# Edits to a minibinder for a HigA2-like helix-turn-helix protein

The target is a HigA2-like helix-turn-helix domain-containing protein from Gammaproteobacteria.

Target sequence: MTLKMQAFANVWDVLEPDPVIRANLKLRSALMLEITKWFEASGYTQKDAAAVLGTTQSRLNDVLKGKIDRCTIDRLVNMLETAGQHVSFSLAKAA

Starting binder sequence: SELLEKINELIKEIEKADEDDGFDLVEEIIKAVAKDKEKEKYFEIVEEKLKNAKISKKLRFSYYMYFLILVEKNS

The predicted pose of the binder on its target:
Amino acid sequence: MTLKMQAFANVWDVLEPDPVIRANLKLRSALMLEITKWFEASGYTQKDAAAVLGTTQSRLNDVLKGKIDRCTIDRLVNMLETAGQHVSFSLAKAA
Amino acid sequence: SELLEKINELIKEIEKADEDDGFDLVEEIIKAVAKDKEKEKYFEIVEEKLKNAKISKKLRFSYYMYFLILVEKNS
């Protein structure tokens, strides 16, 4: 299932009024959801999944529990790329 | 409804809970809602109540993210 960025945009628009912080949260939440979906489809234990993602069990648990304040875009991208998912970006002009 | 009353009660418990207990309560709400035939309707209700709950900004972001994760798992 492909992540729908639009749904996450609406949520953070309500919760975070600062547009710079909000944009970062939108990206982090999208990446966290993609890792979660990958994990659930994988059949791995958290221990094995953490190894495949190139991270620790503690870091993976932070993602799976939604601890967004402990997750960085850098680490989340590294997890996805290590697991064979390609992360790409496009820029759109903010209105 | 009995489910709405349960949701309201659990939200009030979240407002009083430590962070770790709060995550468990979010999960309890989703488990109750996921059993209901109108789960999408109640997911929207829970979303609105979490948005307005009397909790810190930090906890709201984390509980909300966990809510989103759990909803995706139950879709």

All structures and outcomes here come from a structural model, so they are plausible predictions that no experiment has checked.

## Design 1: S62Y

S62, on the binder's fourth helix, only grazes the target from G66 to D69. With tyrosine in its place, the design ranks about the same as the starting sequence, which remains the current lead.

Y62 rests against target K67 and D69 and hydrogen-bonds to D69. Binder E19 and E27 gain salt bridges to target K67 and K65, respectively, while binder M65 loses target I68. Added contacts need not improve a design.

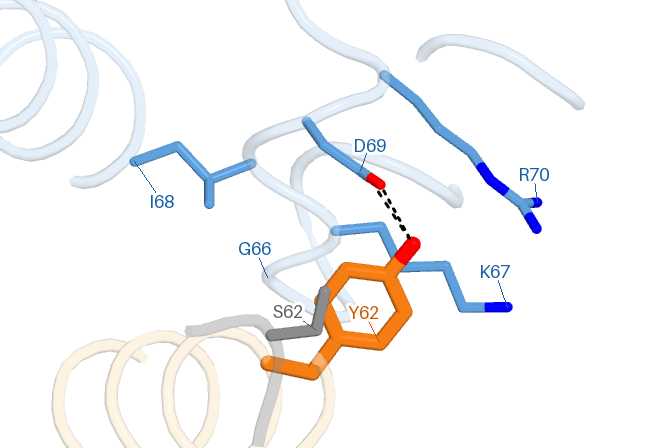
S62Y, with the old side chain in gray, the new one in orange and target residues G66 to R70 in blue. In every panel, a dashed line is a polar contact in that particular model; the description keeps to bonds found in a majority of the models.

## Design 2: S62D

The same lightly engaged serine becomes a negatively charged aspartate. The ranking hardly moves, and S62 stays.

D62 also only brushes target G66 to D69, a stretch that offers both an attractive charge, K67, and a repulsive one, D69. Elsewhere, binder E44 meets target F8 and binder V71 meets target M5, without evident benefit.

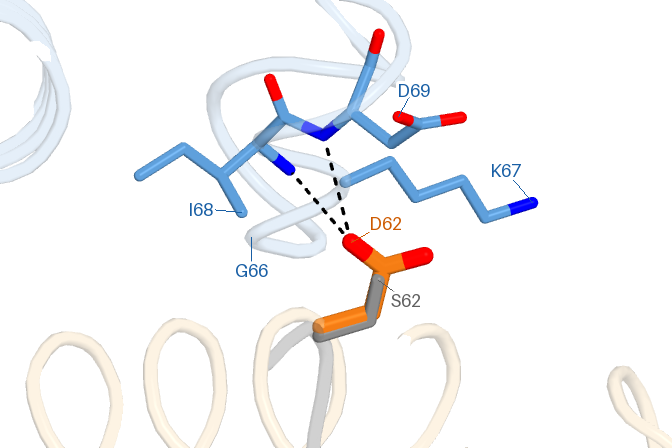
S62D beside target G66, K67, I68 and D69.

## Design 3: L68V

Binder L68, on helix 4, lies against target F8. Shortening it to valine leaves the design level with the current lead, which keeps its leucine.

V68 still reaches target F8, so a smaller hydrophobic group seems sufficient. Other contacts are traded: binder D20 gains a salt bridge to target K67, for example, while binder E72 loses target K37.

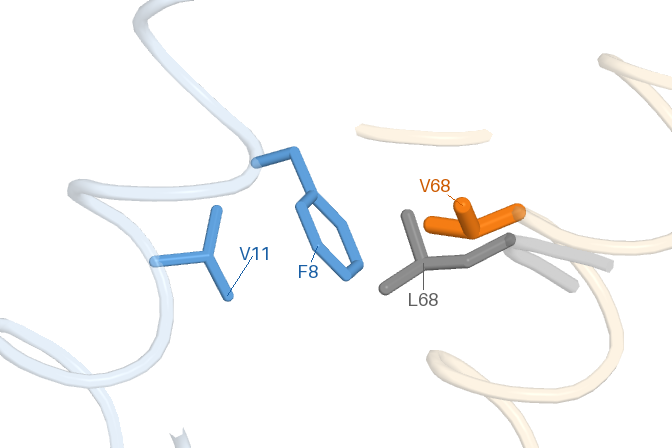
L68V with target F8 and V11.

## Design 4: Y64W

Y64, on binder helix 4, touches target V11, and this edit enlarges its ring system to tryptophan. The design ranks neither better nor worse, and the edit is set aside.

W64 spreads across target V11, W12 and L15. Covering more of this hydrophobic patch apparently is not enough by itself.

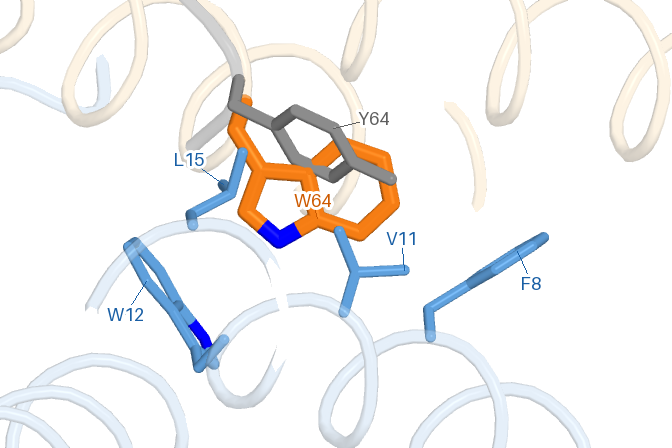
Y64W with target F8, V11, W12 and L15.

## Design 5: I69S

Binder I69, on helix 4, makes only glancing contact with target T36 and V63 to G66. Replacing it with small, polar serine gives a design that ranks worse, so I69 stays.

The model cannot place this binder confidently, leaving no new contacts to interpret. Isoleucine may shield the interface from water or support the binder's own fold more than its light contacts suggest.

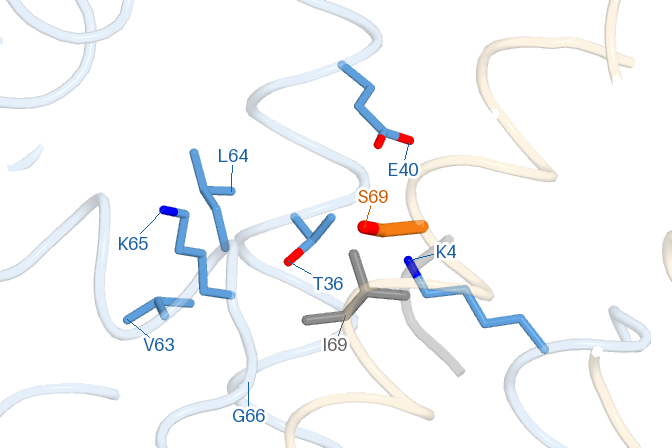
I69S near target T36, E40 and V63 to G66.

## Design 6: M65G

M65 extends from binder helix 4 to target S29, M32, G66 and I68. Glycine removes that side chain entirely. The result ranks worse than the current lead and is dropped.

No reliable arrangement of the complex emerges. Glycine probably leaves a gap where methionine spanned two parts of the target, and its flexibility may also destabilize the helix.

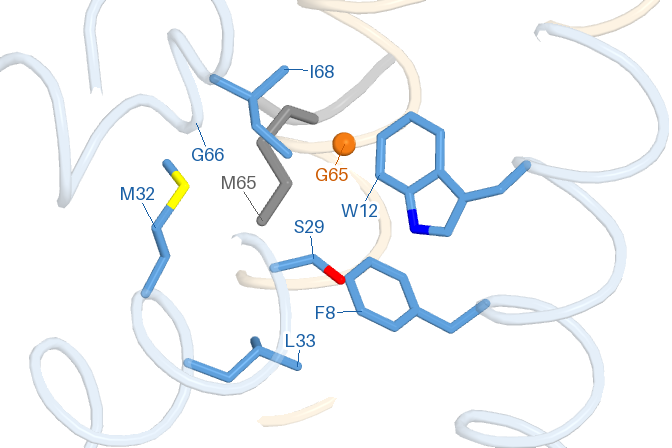
M65G among target residues including S29, M32, G66 and I68.

## Design 7: K57Y

Binder K57, early in helix 4, forms a salt bridge with target E16, a loop residue. With tyrosine here the design ranks worse, and lysine is retained.

The variant's position on the target is uncertain. Loss of the charge pair is a reasonable explanation, since a neutral ring cannot complement glutamate as lysine does.

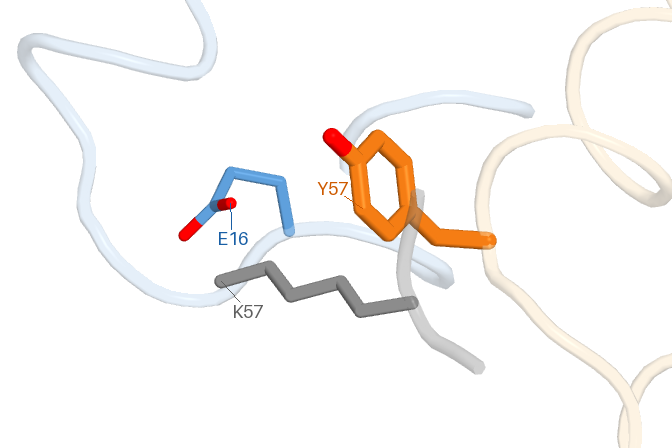
K57Y near target E16, with the variant laid onto the earlier design's pose.

## Design 8: K51H

On binder helix 3, K51 just reaches target L15. Histidine in its place makes no real difference to the ranking and is not adopted.

H51 settles against target V14, and binder I69 picks up target L33. These additions seem to contribute little.

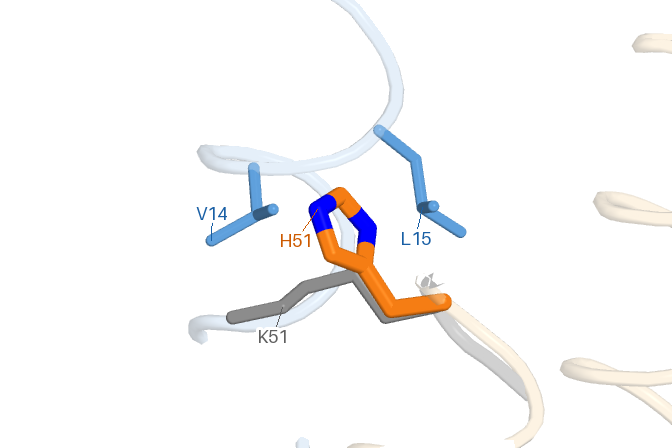
K51H with target V14 and L15.

## Design 9: K51G

This edit removes the side chain of binder K51, which skims target L15. The design ranks alongside the current lead, which stays unchanged.

G51 remains in marginal contact with target L15. Similar results for lysine, histidine and glycine suggest that little depends on this side chain.

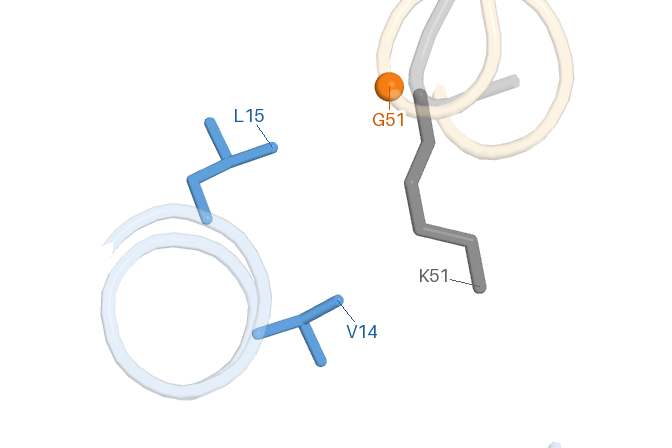
K51G with target V14 and L15.

## Design 10: Y64R

Binder Y64, the ring against target V11, becomes arginine. This design ranks worse and is discarded.

The model finds no dependable placement for it. The nearby target patch of V11, W12 and L15 is hydrophobic, so it probably accommodates tyrosine or tryptophan more readily than a charged group that is costly to remove from water.

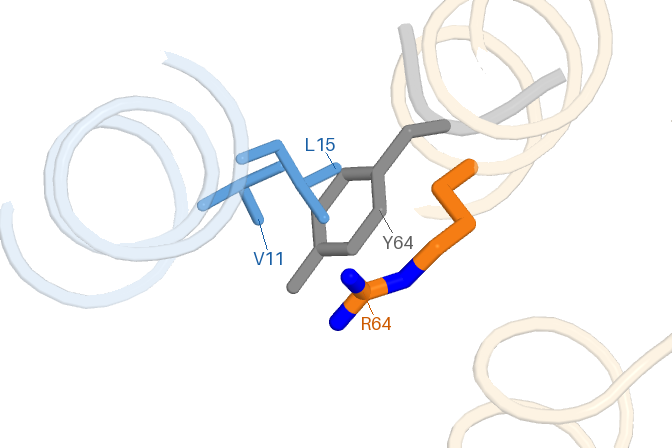
Y64R with target V11 and L15.

## Design 11: S62N

Binder S62, in faint contact with target G66 to D69, now becomes asparagine. The design ranks far better and becomes the current lead.

N62 lies against target K67 and hydrogen-bonds to the backbone of target I68 and D69, as well as to the D69 side chain. Binder K58 also gains packing against target D69. An amide can both donate and accept hydrogen bonds, and this one seems to have a suitable reach. Aspartate is similar in size but lacks the donor, while tyrosine bonds to target D69 without those backbone bonds, which may explain why neither helps.

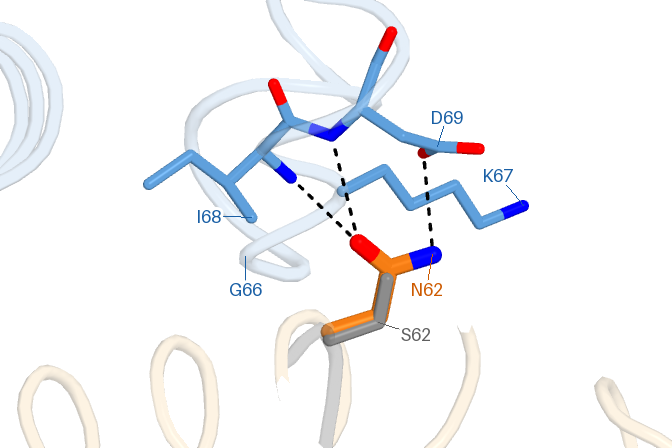
S62N beside target G66, K67, I68 and D69.

## Design 12: Y64M

In the current lead, which carries N62, binder Y64 touches target V11, W12 and L15 and hydrogen-bonds to the backbone of target F8. Exchanging it for methionine yields a design that ranks better, so Y64M is carried forward with S62N.

M64 keeps target V11 and L15 but gives up W12 and the hydrogen bond. Neighboring binder M65 now reaches target W12, while binder K51 loses target V11. A flexible hydrophobic chain may fit this patch better than a bulky ring, leaving its neighbor room to settle. Tryptophan was tried only without N62, so that comparison is indirect.

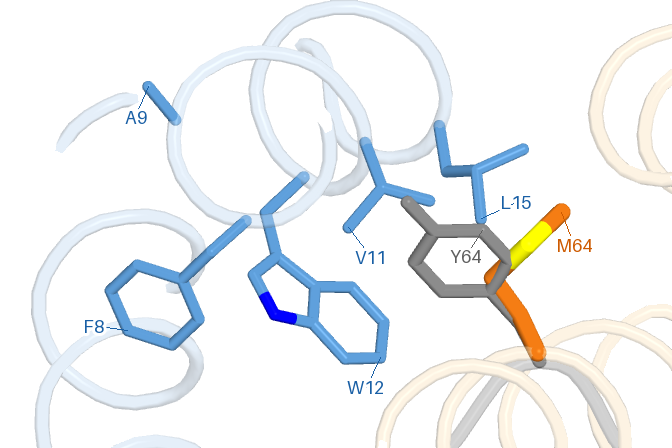
Y64M with target F8, A9, V11, W12 and L15.

## Design 13: M65T

Binder M65 now contacts target W12, S29, M32, L33, G66 and I68. When it becomes threonine, the design ranks worse, and methionine stays.

T65 retains target M32, G66 and I68 but misses W12, S29 and L33. New contacts farther along the helix, such as binder Y66 with target L64, do not compensate. Together with the glycine result, this suggests that the site needs a long hydrophobic side chain.

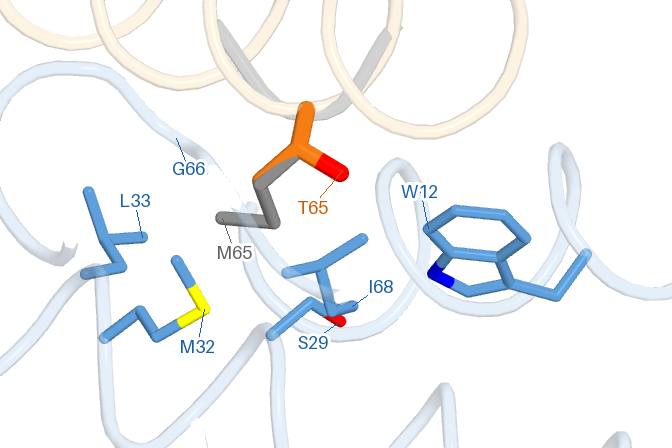
M65T among target W12, S29, M32, L33, G66 and I68.

## Design 14: S75Q

S75, the binder's C-terminal residue, sits against target K4. Lengthening it to glutamine leaves the ranking essentially unchanged, and the edit is not kept.

Q75 has no consistent partner on the target, so the terminal contact appears dispensable.

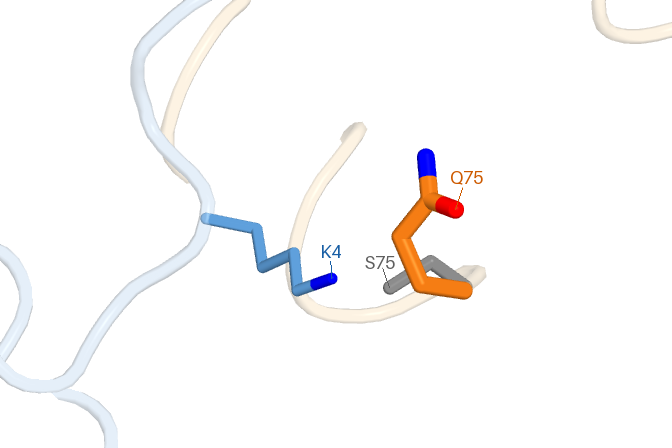
S75Q near target K4.

## Design 15: F23L

F23, on binder helix 2, leans on target K67 in a loop. The edit swaps its ring for leucine. Ranking better, this design takes over as the current lead, with S62N and Y64M retained.

L23 still touches target K67. Binder E19 gains a salt bridge to that lysine, although it also approaches the like charge of target D69. The smaller side chain may let the loop fit more comfortably. The same bridge appears with S62Y without a benefit, so it is unlikely to be the whole explanation.

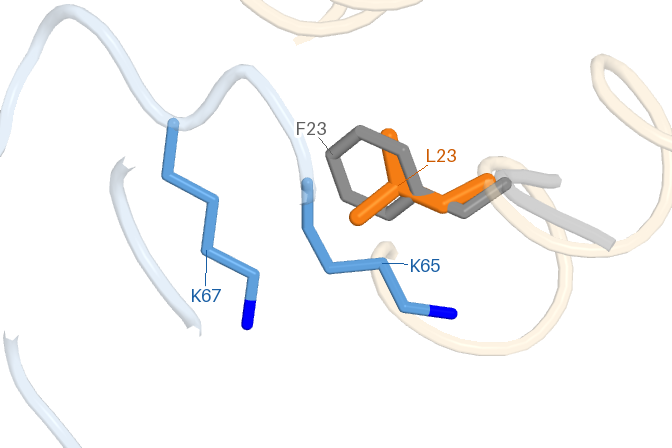
F23L with target K65 and K67.

## Design 16: K73G

Binder K73, near the end of helix 4, lies against target E40 and forms a salt bridge with it. Cut back to glycine, it gives a design that ranks about the same, and the current lead stands.

G73 scarcely reaches target E40. This charge pair may add little because water competes for it, a reminder that salt bridges differ in value.

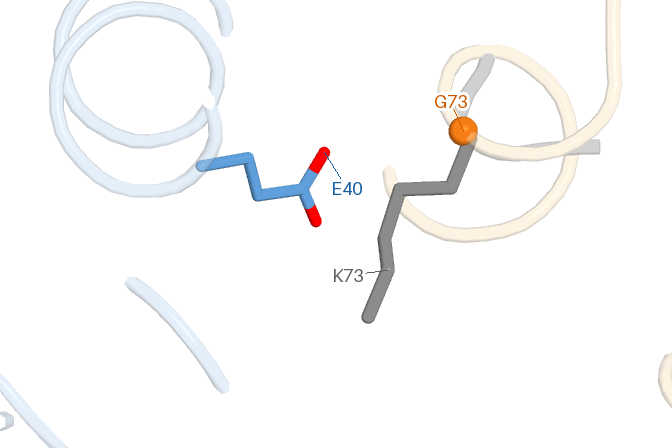
K73G near target E40.

## Design 17: E47F

E47, on binder helix 3, contacts target V11. Substituting phenylalanine produces no clear change in rank, so glutamate remains.

F47 covers target F8, V11 and V14, and binder L68 trades target W12 for V11. Meanwhile, binder R60 loses target L15 and binder E72 loses target K37. The gains and losses may simply cancel.

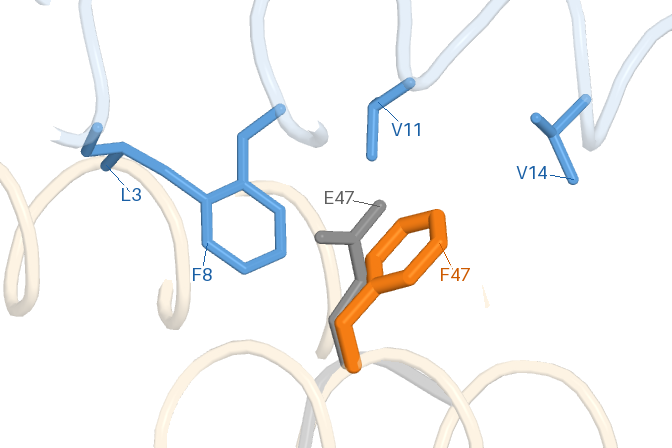
E47F with target L3, F8, V11 and V14.

## Design 18: N8D

N8, on binder helix 1, has no lasting contact with the target. With aspartate there, the design ranks on a par with the current lead, and the edit is left out.

D8 likewise finds no target partner, consistent with a position away from the interface.

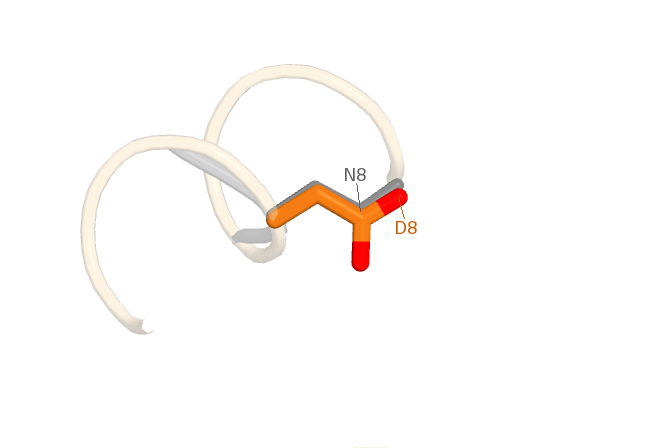
N8D on the binder, with no target residue close enough to draw.

## The resulting binder: F23L, S62N and Y64M

Design 15 is the best overall. It ranks far better than the starting sequence, and its interface is predicted with confidence.

Final sequence: SELLEKINELIKEIEKADEDDGLDLVEEIIKAVAKDKEKEKYFEIVEEKLKNAKISKKLRFNYMMYFLILVEKNS

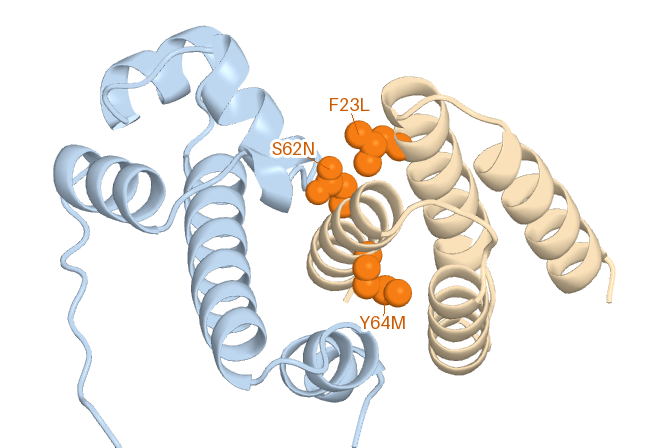
The whole final complex, with the target pale blue, the binder pale orange and the side chains from F23L, S62N and Y64M as orange spheres.

## What this target wants from a binder

The predictions favor an interface carried by binder helix 4, with a hydrophobic center. Binder F61, M64, M65 and L68 together cover the target surface around F8, V11, W12 and L15, and M65 extends to target M32 and L33. Methionine is the preferred residue among those tried at both 64 and 65, while position 68 tolerates valine.

Beside this center, the predictions favor precise polar contacts, above all asparagine at binder position 62, bonded to the backbone of target I68 and D69. They also favor leucine over phenylalanine at binder position 23, against target K67, and keeping binder K57 opposite target E16.

The edits tried at binder positions 8, 47, 51, 73 and 75 matter little, and extra contacts alone do not promise tighter predicted binding. The changes to avoid in the binder are shortening M65, placing a charged side chain such as arginine at 64, replacing I69 with a small polar residue and giving up the positive charge at 57.